The target is a transcriptional regulator from Xanthomonas, possibly just one domain of it.

Target sequence: MSLGARLKAERKRLRLTQIEMAEACGISRWAQLYFEKDINVPGGAYLLAAYAAGVDVMYVLLGQPSKIEPAALRLLTAFDRAPASTRESVLSLLGVAQQDGSR

Starting nanobody, numbered sequentially along the chain: QVQLQESGGGLVQAGGSLRLSCAASGRTDSIRRMGWFRQAPGKEREFVTAIYWITGIANYADSVKGRFTISRDNAKNTAYLQMNSLKPEDTAVYYCAGGGVGSVRRPEDYDYWGQGTQVTVSS

Backbone model:
């Protein structure tokens, strides 16, 4: 997905119209449309306002959500709380090298 | 947990002015916006205005543009609503709302609510 497509998806996730998104960001409806169509790239002031309105700006810019999935968070929490021997066994089962130094 | 406390309501003649305050207390570090809604007897709660905390960008209902001004004092975690050129149709209970994401115009998108303050505009 393009930057503009991810921005549109985030606006729809928040249940905002283009007019409402533009109002939240202090820009015209035209400028919002042009960002969503990949005609213009949004600047820092817009991105700060979009963040304040609830947009995941890391996802919009880079395609990588800023939040960890709930299932992944539960796994990481359980791993962190496990005894060291259990953690070593899990890493061995998954084929992860000791002291994960790989790139 | 956040508590919102409104103040500044009262009785005023048409054409007069009032200033409302909404002070936020508790765990306020994640509040991204604060706003005002109003409810007249027999009507649904309607959007008046809101301000985004980080940017200071404000949004207004068409019925209050040019007459009402929202502002904020980040140090005091307080939003202010200056109401000028008041009309009898502005008579309502005014509610402060805070937090949440999504539309500032939708009451269901806010996490916290004040108890409301009465504003009465006599003709």
């Amino acid at each position: 997905m393009s930057l503009g497509a991810r921005l549109k998806a985030e606006r729809k996730r928040l249940r905002l119209t283009q007019i409402e998104m533009a109002e939240a960001c202090g820009i015209s409806r035209w400028a919002q449309l042009y960002f969503e169509k990949d005609i213009n790239v949004p600047g820092g002031a817009y991105l700060l306002a979009a963040y304040a309105a609830g947009v995941d700006v890391m996802y919009v810019l880079l395609g990588q959500p800023s939040k960890i999935e709930p299932a992944a968070l539960r796994l990481l929490t359980a791993f962190d709380r496990a005894p060291a021997s259990t953690r070593e066994s899990v890493l061995s089962l998954l084929g992860v090298a000791q002291q994960d130094g790989s790139r | 947990q956040v508590q919102l406390q409104e103040s500044g309501g009262g009785l005023v003649q048409a054409g007069g002015s009032l200033r409302l305050s909404c002070a936020a207390s508790g765990r306020t570090d994640s509040i991204r916006r604060m706003g005002w809604f109003r409810q007249a007897p027999g009507k649904e709660r309607e959007f008046v205005t809101a301000i985004y905390w980080i940017t200071g960008i404000a949004n207004y209902a068409d019925s209050v543009k040019g007459r009402f001004t929202i502002s904020r004092d980040n140090a005091k975690n307080t939003a202010y609503l200056q109401m000028n050129s008041l009309k009898p149709e502005d008579t309502a209970v005014y509610y402060c709302a805070g937090g949440g994401v999504g539309s500032v115009r939708r009451p269901e998108d806010y996490d916290y609510w004040g108890q409301g303050t009465q504003v009465t505009v006599s003709s």

Every structure and every effect on binding described here came from a computer prediction, and none was measured.

The first mutant combined R32V in the binder's CDR1 with R106Y in CDR3. Our calculations indicated that the pair strongly disfavored complex formation. R32 had rested against the target's Y51 and hydrogen-bonded to its backbone, while R106 had bonded to the backbone of target L14 and R15. Neither valine nor tyrosine can reproduce arginine's long, flexible reach to a carbonyl. The mutant had no reliable pose, so the loss could not be divided between the substitutions, and the starting design remained the current lead.

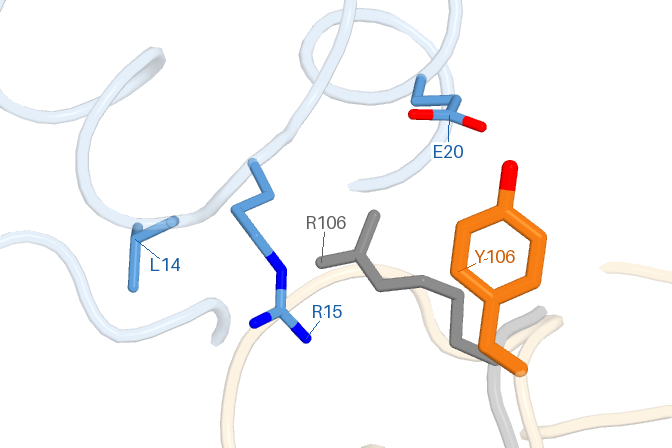
R106Y beside target L14, R15 and E20, with the old side chain in gray, the new one in orange and the target's residues in blue. These views use one predicted model apiece and draw its polar contacts as dashes; a bond that most other predictions lack is treated as absent in the text.

With R106E and D109Q, both in CDR3, predicted binding was lower. R106 had sat close to the target's R15, another positive charge, so glutamate might have seemed a natural fit. Yet E106 found no lasting partner, and it could not donate the backbone hydrogen bonds that arginine had. Meanwhile, D109's salt bridge to target R15 became a hydrogen bond from neutral Q109. Either loss could have mattered, and the pair was dropped.

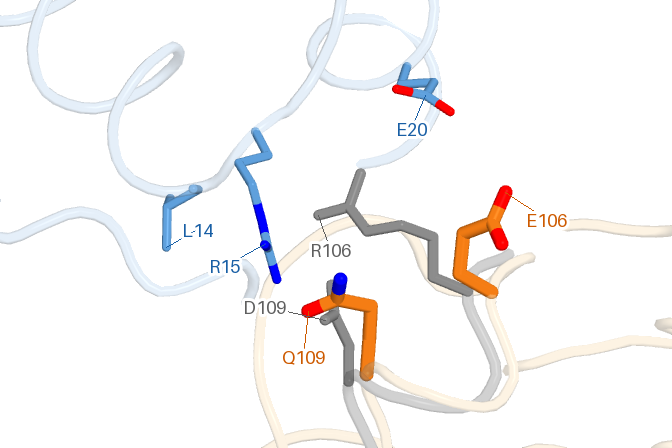
R106E and D109Q near target L14, R15 and E20.

S103K, also in CDR3, had essentially no expected effect on affinity. Serine had hydrogen-bonded to the target's E20. Lysine lay along E20, formed a salt bridge with it and reached the backbone of target R15. However, the binder's R106 lost its packing against R15 and its bonds to the L14 and R15 backbone. The gains and losses appeared to cancel, and serine stayed.

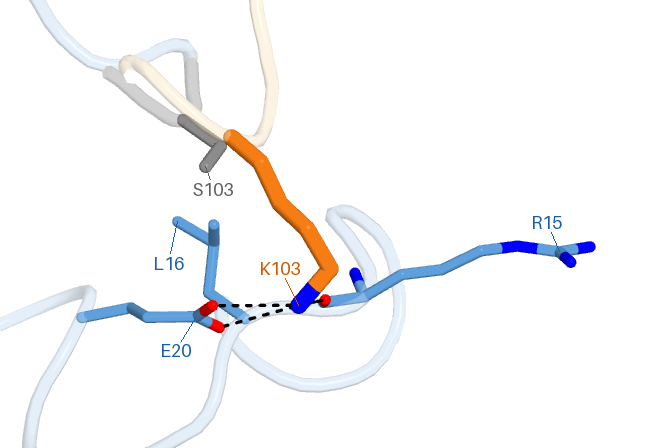
S103K with target R15, L16 and E20.

The next mutant paired I31T in CDR1 with Y52F in CDR2, and the calculations indicated that it favored complex formation. Binder position 31 had no consistent contact with the target before or after. F52 covered the target's helical A24, A52 and A53, just as tyrosine had. Alanines offer a ring a low, nonpolar surface with little need for a hydroxyl, but the unchanged contacts did not explain the gain or show which substitution supplied it. Both entered the current lead.

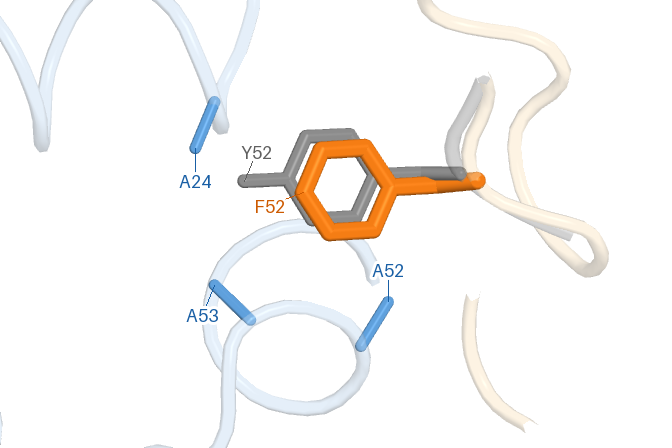
Y52F at target A24, A52 and A53, with the old binder laid onto the new pose.

For I54L in CDR2 together with V101L in CDR3, modelled binding was higher. L54 preserved isoleucine's contacts with target L48 and Y51 and also reached A52. L101 stayed against target L14 but gave up valine's contact with target G54. Leucine branches farther from the backbone than either residue it replaced, which may have helped it settle onto these nonpolar surfaces. The credit belonged to the pair, and both were carried forward.

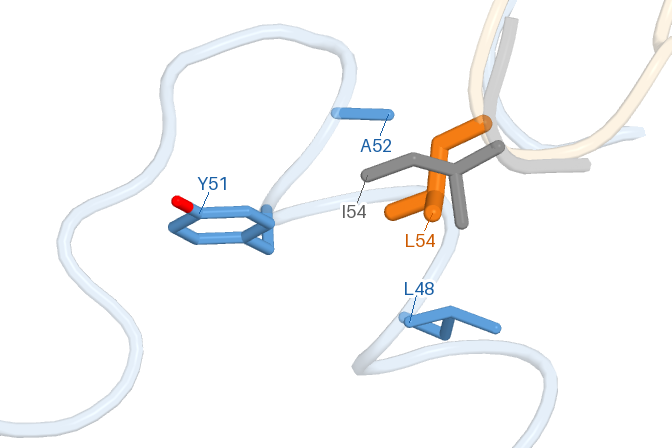
I54L against target L48, Y51 and A52.

The predicted effect of T55M, in CDR2, was severely detrimental. Threonine had nestled against the target's helical L48 and A49, and methionine touched the same residues, so the contacts alone gave no explanation. One possibility was that a long, flexible side chain fitted poorly where a compact one had sufficed. The current lead retained T55.

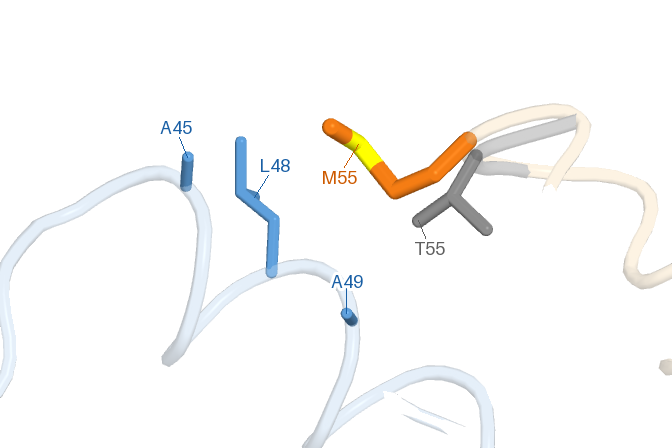
T55M near target A45, L48 and A49, with the old binder laid onto the new pose.

Our calculations indicated that I57N in CDR2, combined with L101I in CDR3, weighed heavily against complex formation. I57 had lain across target C25 and G26, where a helix gives way to a loop. Asparagine exchanged that packing for a hydrogen bond to the backbone of target A24, while I101 still touched target L14. The more visible change was at position 57, though this mutant could not separate the two. Neither was adopted.

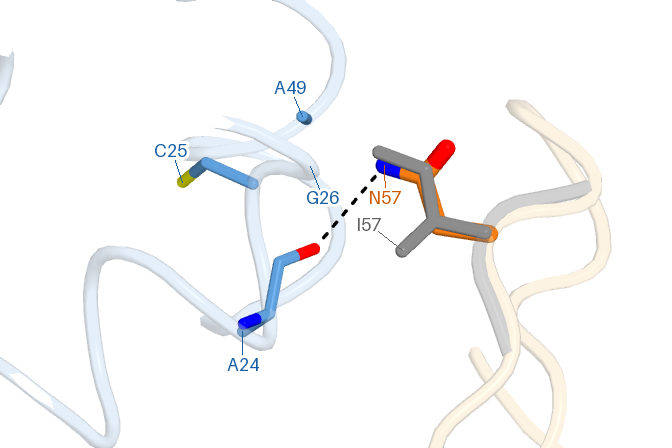
I57N among target A24, C25, G26 and A49, with the old binder superimposed on the new pose.

For N59D in CDR2, predicted binding was far lower. Asparagine had leaned against the target's E23 and hydrogen-bonded to its backbone, whereas the mutant could not be placed on the target with confidence. Aspartate has almost the same shape but carries a negative charge. Repulsion from E23 was therefore a plausible cause, and the substitution was discarded.

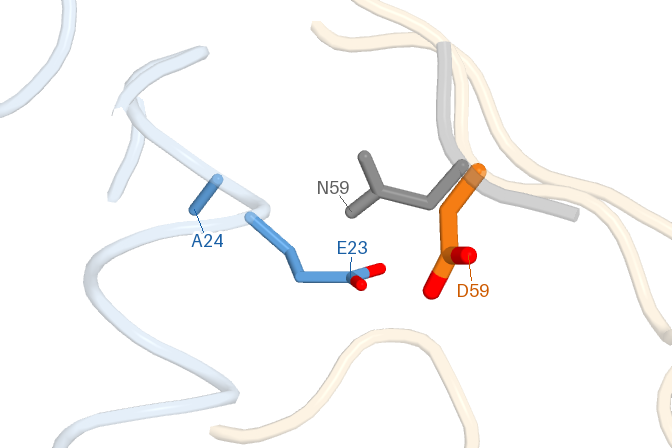
N59D beside target E23 and A24.

Tried alone, I57N had a strongly detrimental expected effect on affinity. Again the binder gained a hydrogen bond to the backbone of target A24 and lost its hold on C25 and G26. This substitution was thus enough to cause a large predicted loss without L101I. Nonpolar coverage seemed to be worth more here than a bond from an amide that must shed water to make it, and I57 stayed.

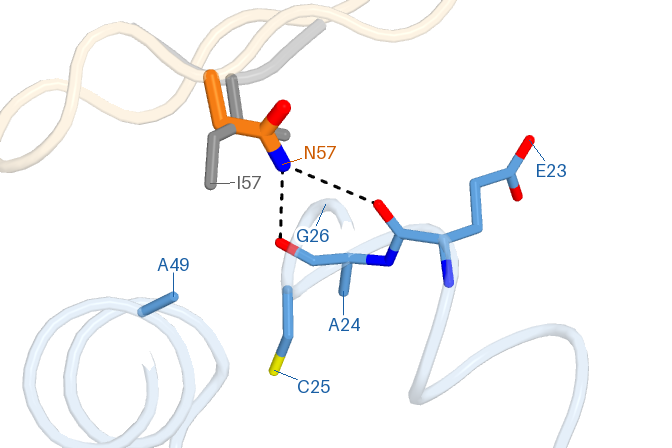
I57N with target E23, A24, C25, G26 and A49.

R106Y on its own disfavored complex formation in the calculations. In the current lead, R106 packed against target R15, bonded to the L14 and R15 backbone, and also formed a salt bridge with target E20. Tyrosine merely grazed E20. Together with the earlier glutamate mutant, this suggested that arginine's reach and hydrogen-bond donors outweighed the cost of sitting near another positive charge. R106 was retained.

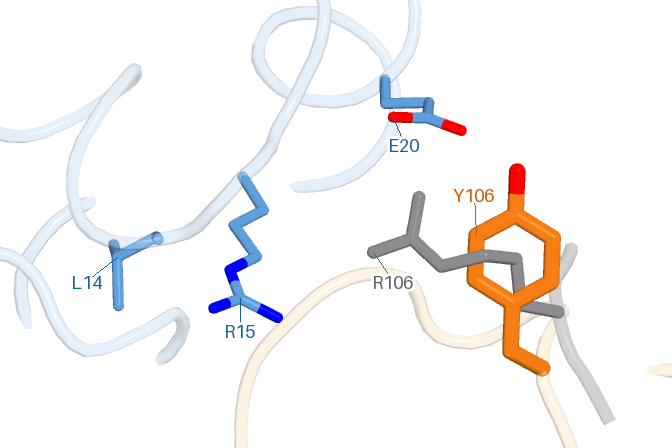
R106Y near target L14, R15 and E20.

With F52H in CDR2, modelled binding fell sharply. Phenylalanine had spanned target A24, A52 and A53, but histidine touched only A52. Its smaller, more polar ring was probably a poor cover for a patch of methyl groups. Elsewhere, the binder's R106 was no longer close to the like charge of target R15, but any relief this brought did not rescue the mutant. The current lead was unchanged.

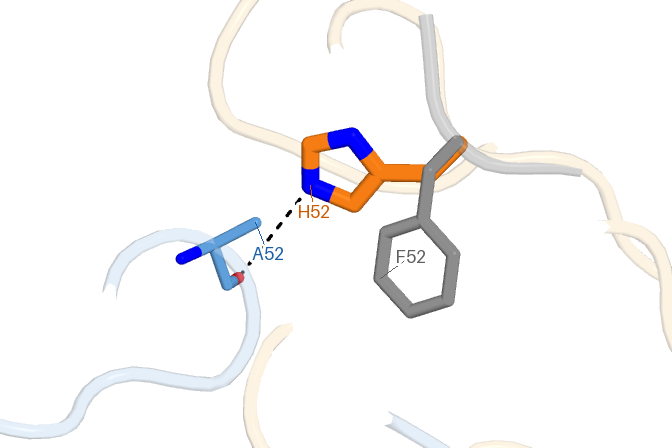
F52H at target A52, with the old binder laid onto the new pose.

The predicted effect of F52L was strongly detrimental. Leucine maintained contact with target A24 and A52 but lost A53. Since leucine is thoroughly nonpolar, hydrophobicity alone was evidently not enough. The site seemed to call for the breadth and flat face of a six-membered ring, and F52 stayed.

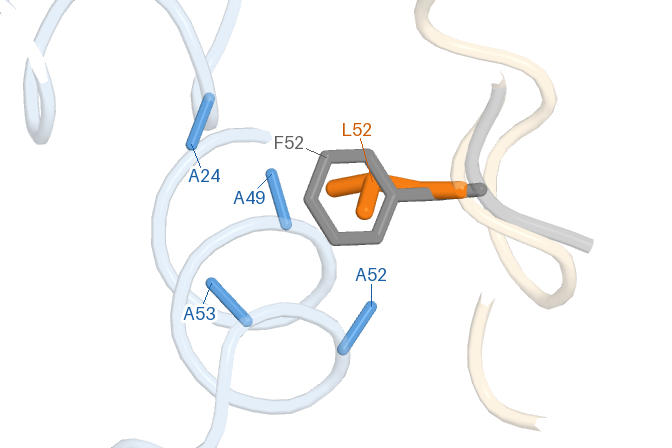
F52L among target A24, A49, A52 and A53.

Our calculations indicated that G102W with S103K, neighbors in CDR3, greatly disfavored complex formation. G102 had only brushed target L14, L16 and A53, and S103 had bonded to target E20. No dependable pose emerged for the mutant. S103K had been neutral in an earlier background, which cast suspicion on tryptophan without isolating it. Its bulk may not have fitted, or the loop may have needed glycine's flexibility. Both substitutions were left behind.

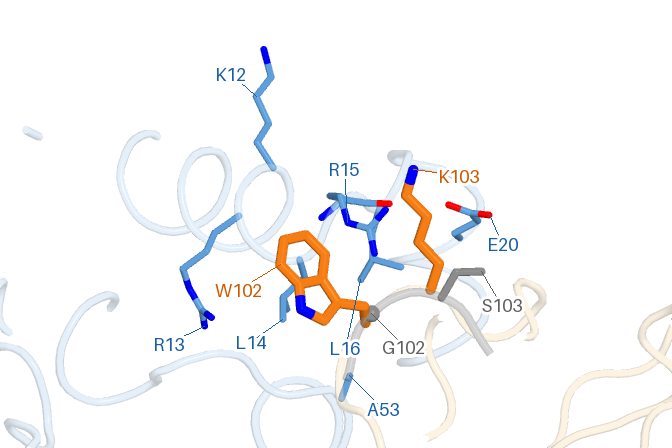
G102W and S103K near target L14, R15, L16, E20 and A53, with the mutant laid onto the earlier design's pose.

For F52Y, which restored the binder's original residue, predicted binding held about steady. Tyrosine covered target A24, A52 and A53 just as phenylalanine did. The shared ring appeared to be what mattered, with the hydroxyl making little difference in this background. That was also a reason not to credit Y52F alone for the earlier gain alongside I31T. The current lead kept F52.

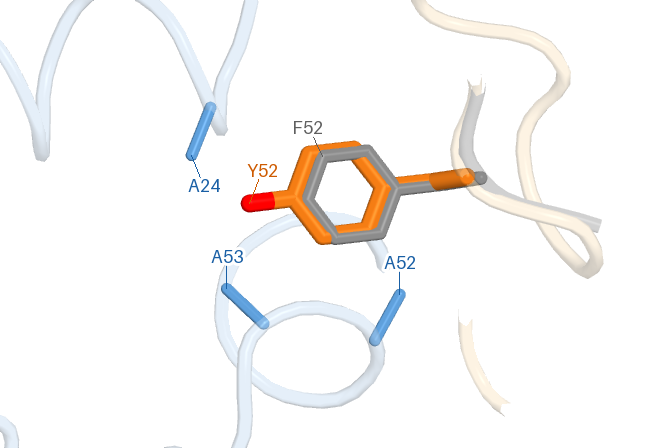
F52Y over target A24, A52 and A53.

The expected effect of L101N plus G102L, both in CDR3, was severely detrimental. L101 had pressed against target L14, with G102 lightly touching L14, L16 and A53, and the mutant had no convincing pose. It put a polar amide where a nonpolar contact had been and added bulk where there had been no side chain. Either could have unsettled the loop, and neither was kept.

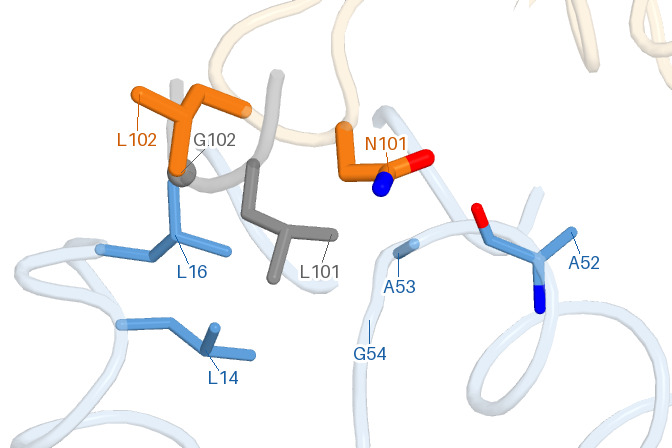
L101N and G102L near target L14, L16, A52, A53 and G54.

N59T, in CDR2, favored complex formation according to the calculations. Threonine gave up asparagine's packing and backbone hydrogen bond at target E23, and made only a glancing contact there, so the contacts did not account for the gain. Set beside N59D, the result suggested that the bond was dispensable and that aspartate's charge had been the problem. T59 joined the current lead.

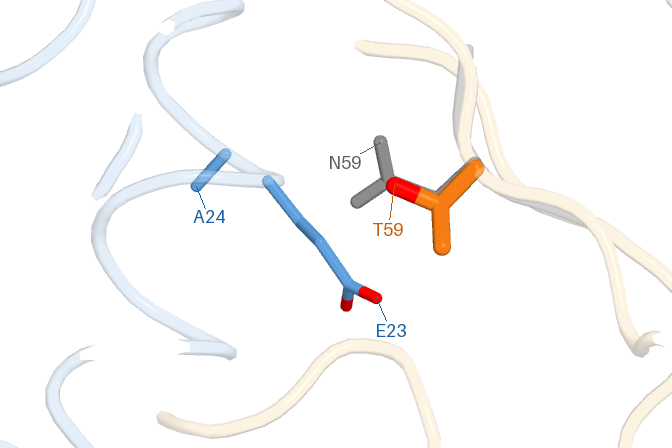
N59T beside target E23 and A24.

For T55V in CDR2 combined with S103H in CDR3, computed binding was much lower. T55 had sat against target L48 and A49, and S103 had hydrogen-bonded to target E20, but the mutant's pose was too uncertain to interpret. Valine matches threonine's shape without its hydroxyl, while histidine is bulkier than serine and less adaptable than lysine. Neither substitution had been tested alone, so the cause stayed open and both were dropped.

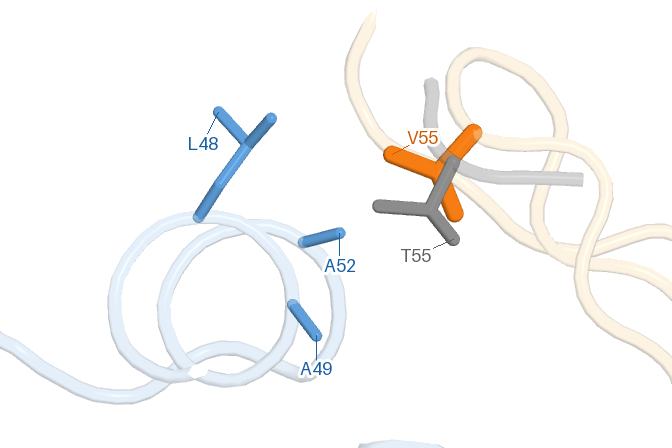
T55V near target L48, A49 and A52, with the mutant laid onto the earlier design's pose.

The best design overall carried I31T, Y52F, I54L, N59T and V101L. Its predicted binding was far better than that of the starting nanobody, although confidence in the modelled interface was only moderate.

Final sequence: QVQLQESGGGLVQAGGSLRLSCAASGRTDSTRRMGWFRQAPGKEREFVTAIFWLTGIATYADSVKGRFTISRDNAKNTAYLQMNSLKPEDTAVYYCAGGGLGSVRRPEDYDYWGQGTQVTVSS

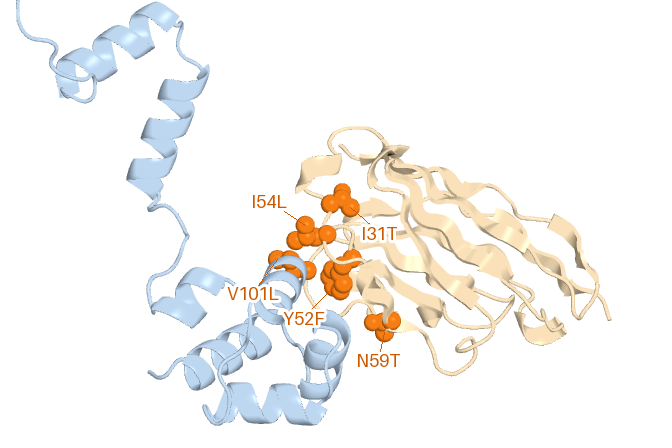
The whole final complex, with the target in pale blue, the binder in pale orange and the side chains that differ from the start as orange spheres.

Against this target, the predictions favored closely fitted nonpolar packing from CDR2. Binder position 52 did best with phenylalanine or tyrosine across the target's A24, A52 and A53. Around that ring, the preferred design had L54 against target L48, Y51 and A52, compact T55 against L48 and A49, and hydrophobic I57 over C25 and G26. Leucine at binder position 101 extended the packing to target L14, though its predicted benefit was seen only together with L54. At position 59, near target E23, small, uncharged threonine was preferred.

Polar contacts completed the favored interface. The binder's R32 bonded to the backbone of target Y51 and A52, S103 to target E20, and R106 to the backbone of target R15, while R105 formed a salt bridge with target E23. Of these, R106 had the most direct support for being kept. Position 103 tolerated lysine without gain, R32 was never changed alone, and R105 was never changed at all.

The predictions argued against histidine or leucine at binder position 52, methionine at 55, asparagine at 57, a negative charge at 59 and tyrosine at 106. They also favored leaving G102 as glycine, although larger residues there were tried only alongside other substitutions. New polar contacts brought no predicted gain when they came at the expense of existing packing.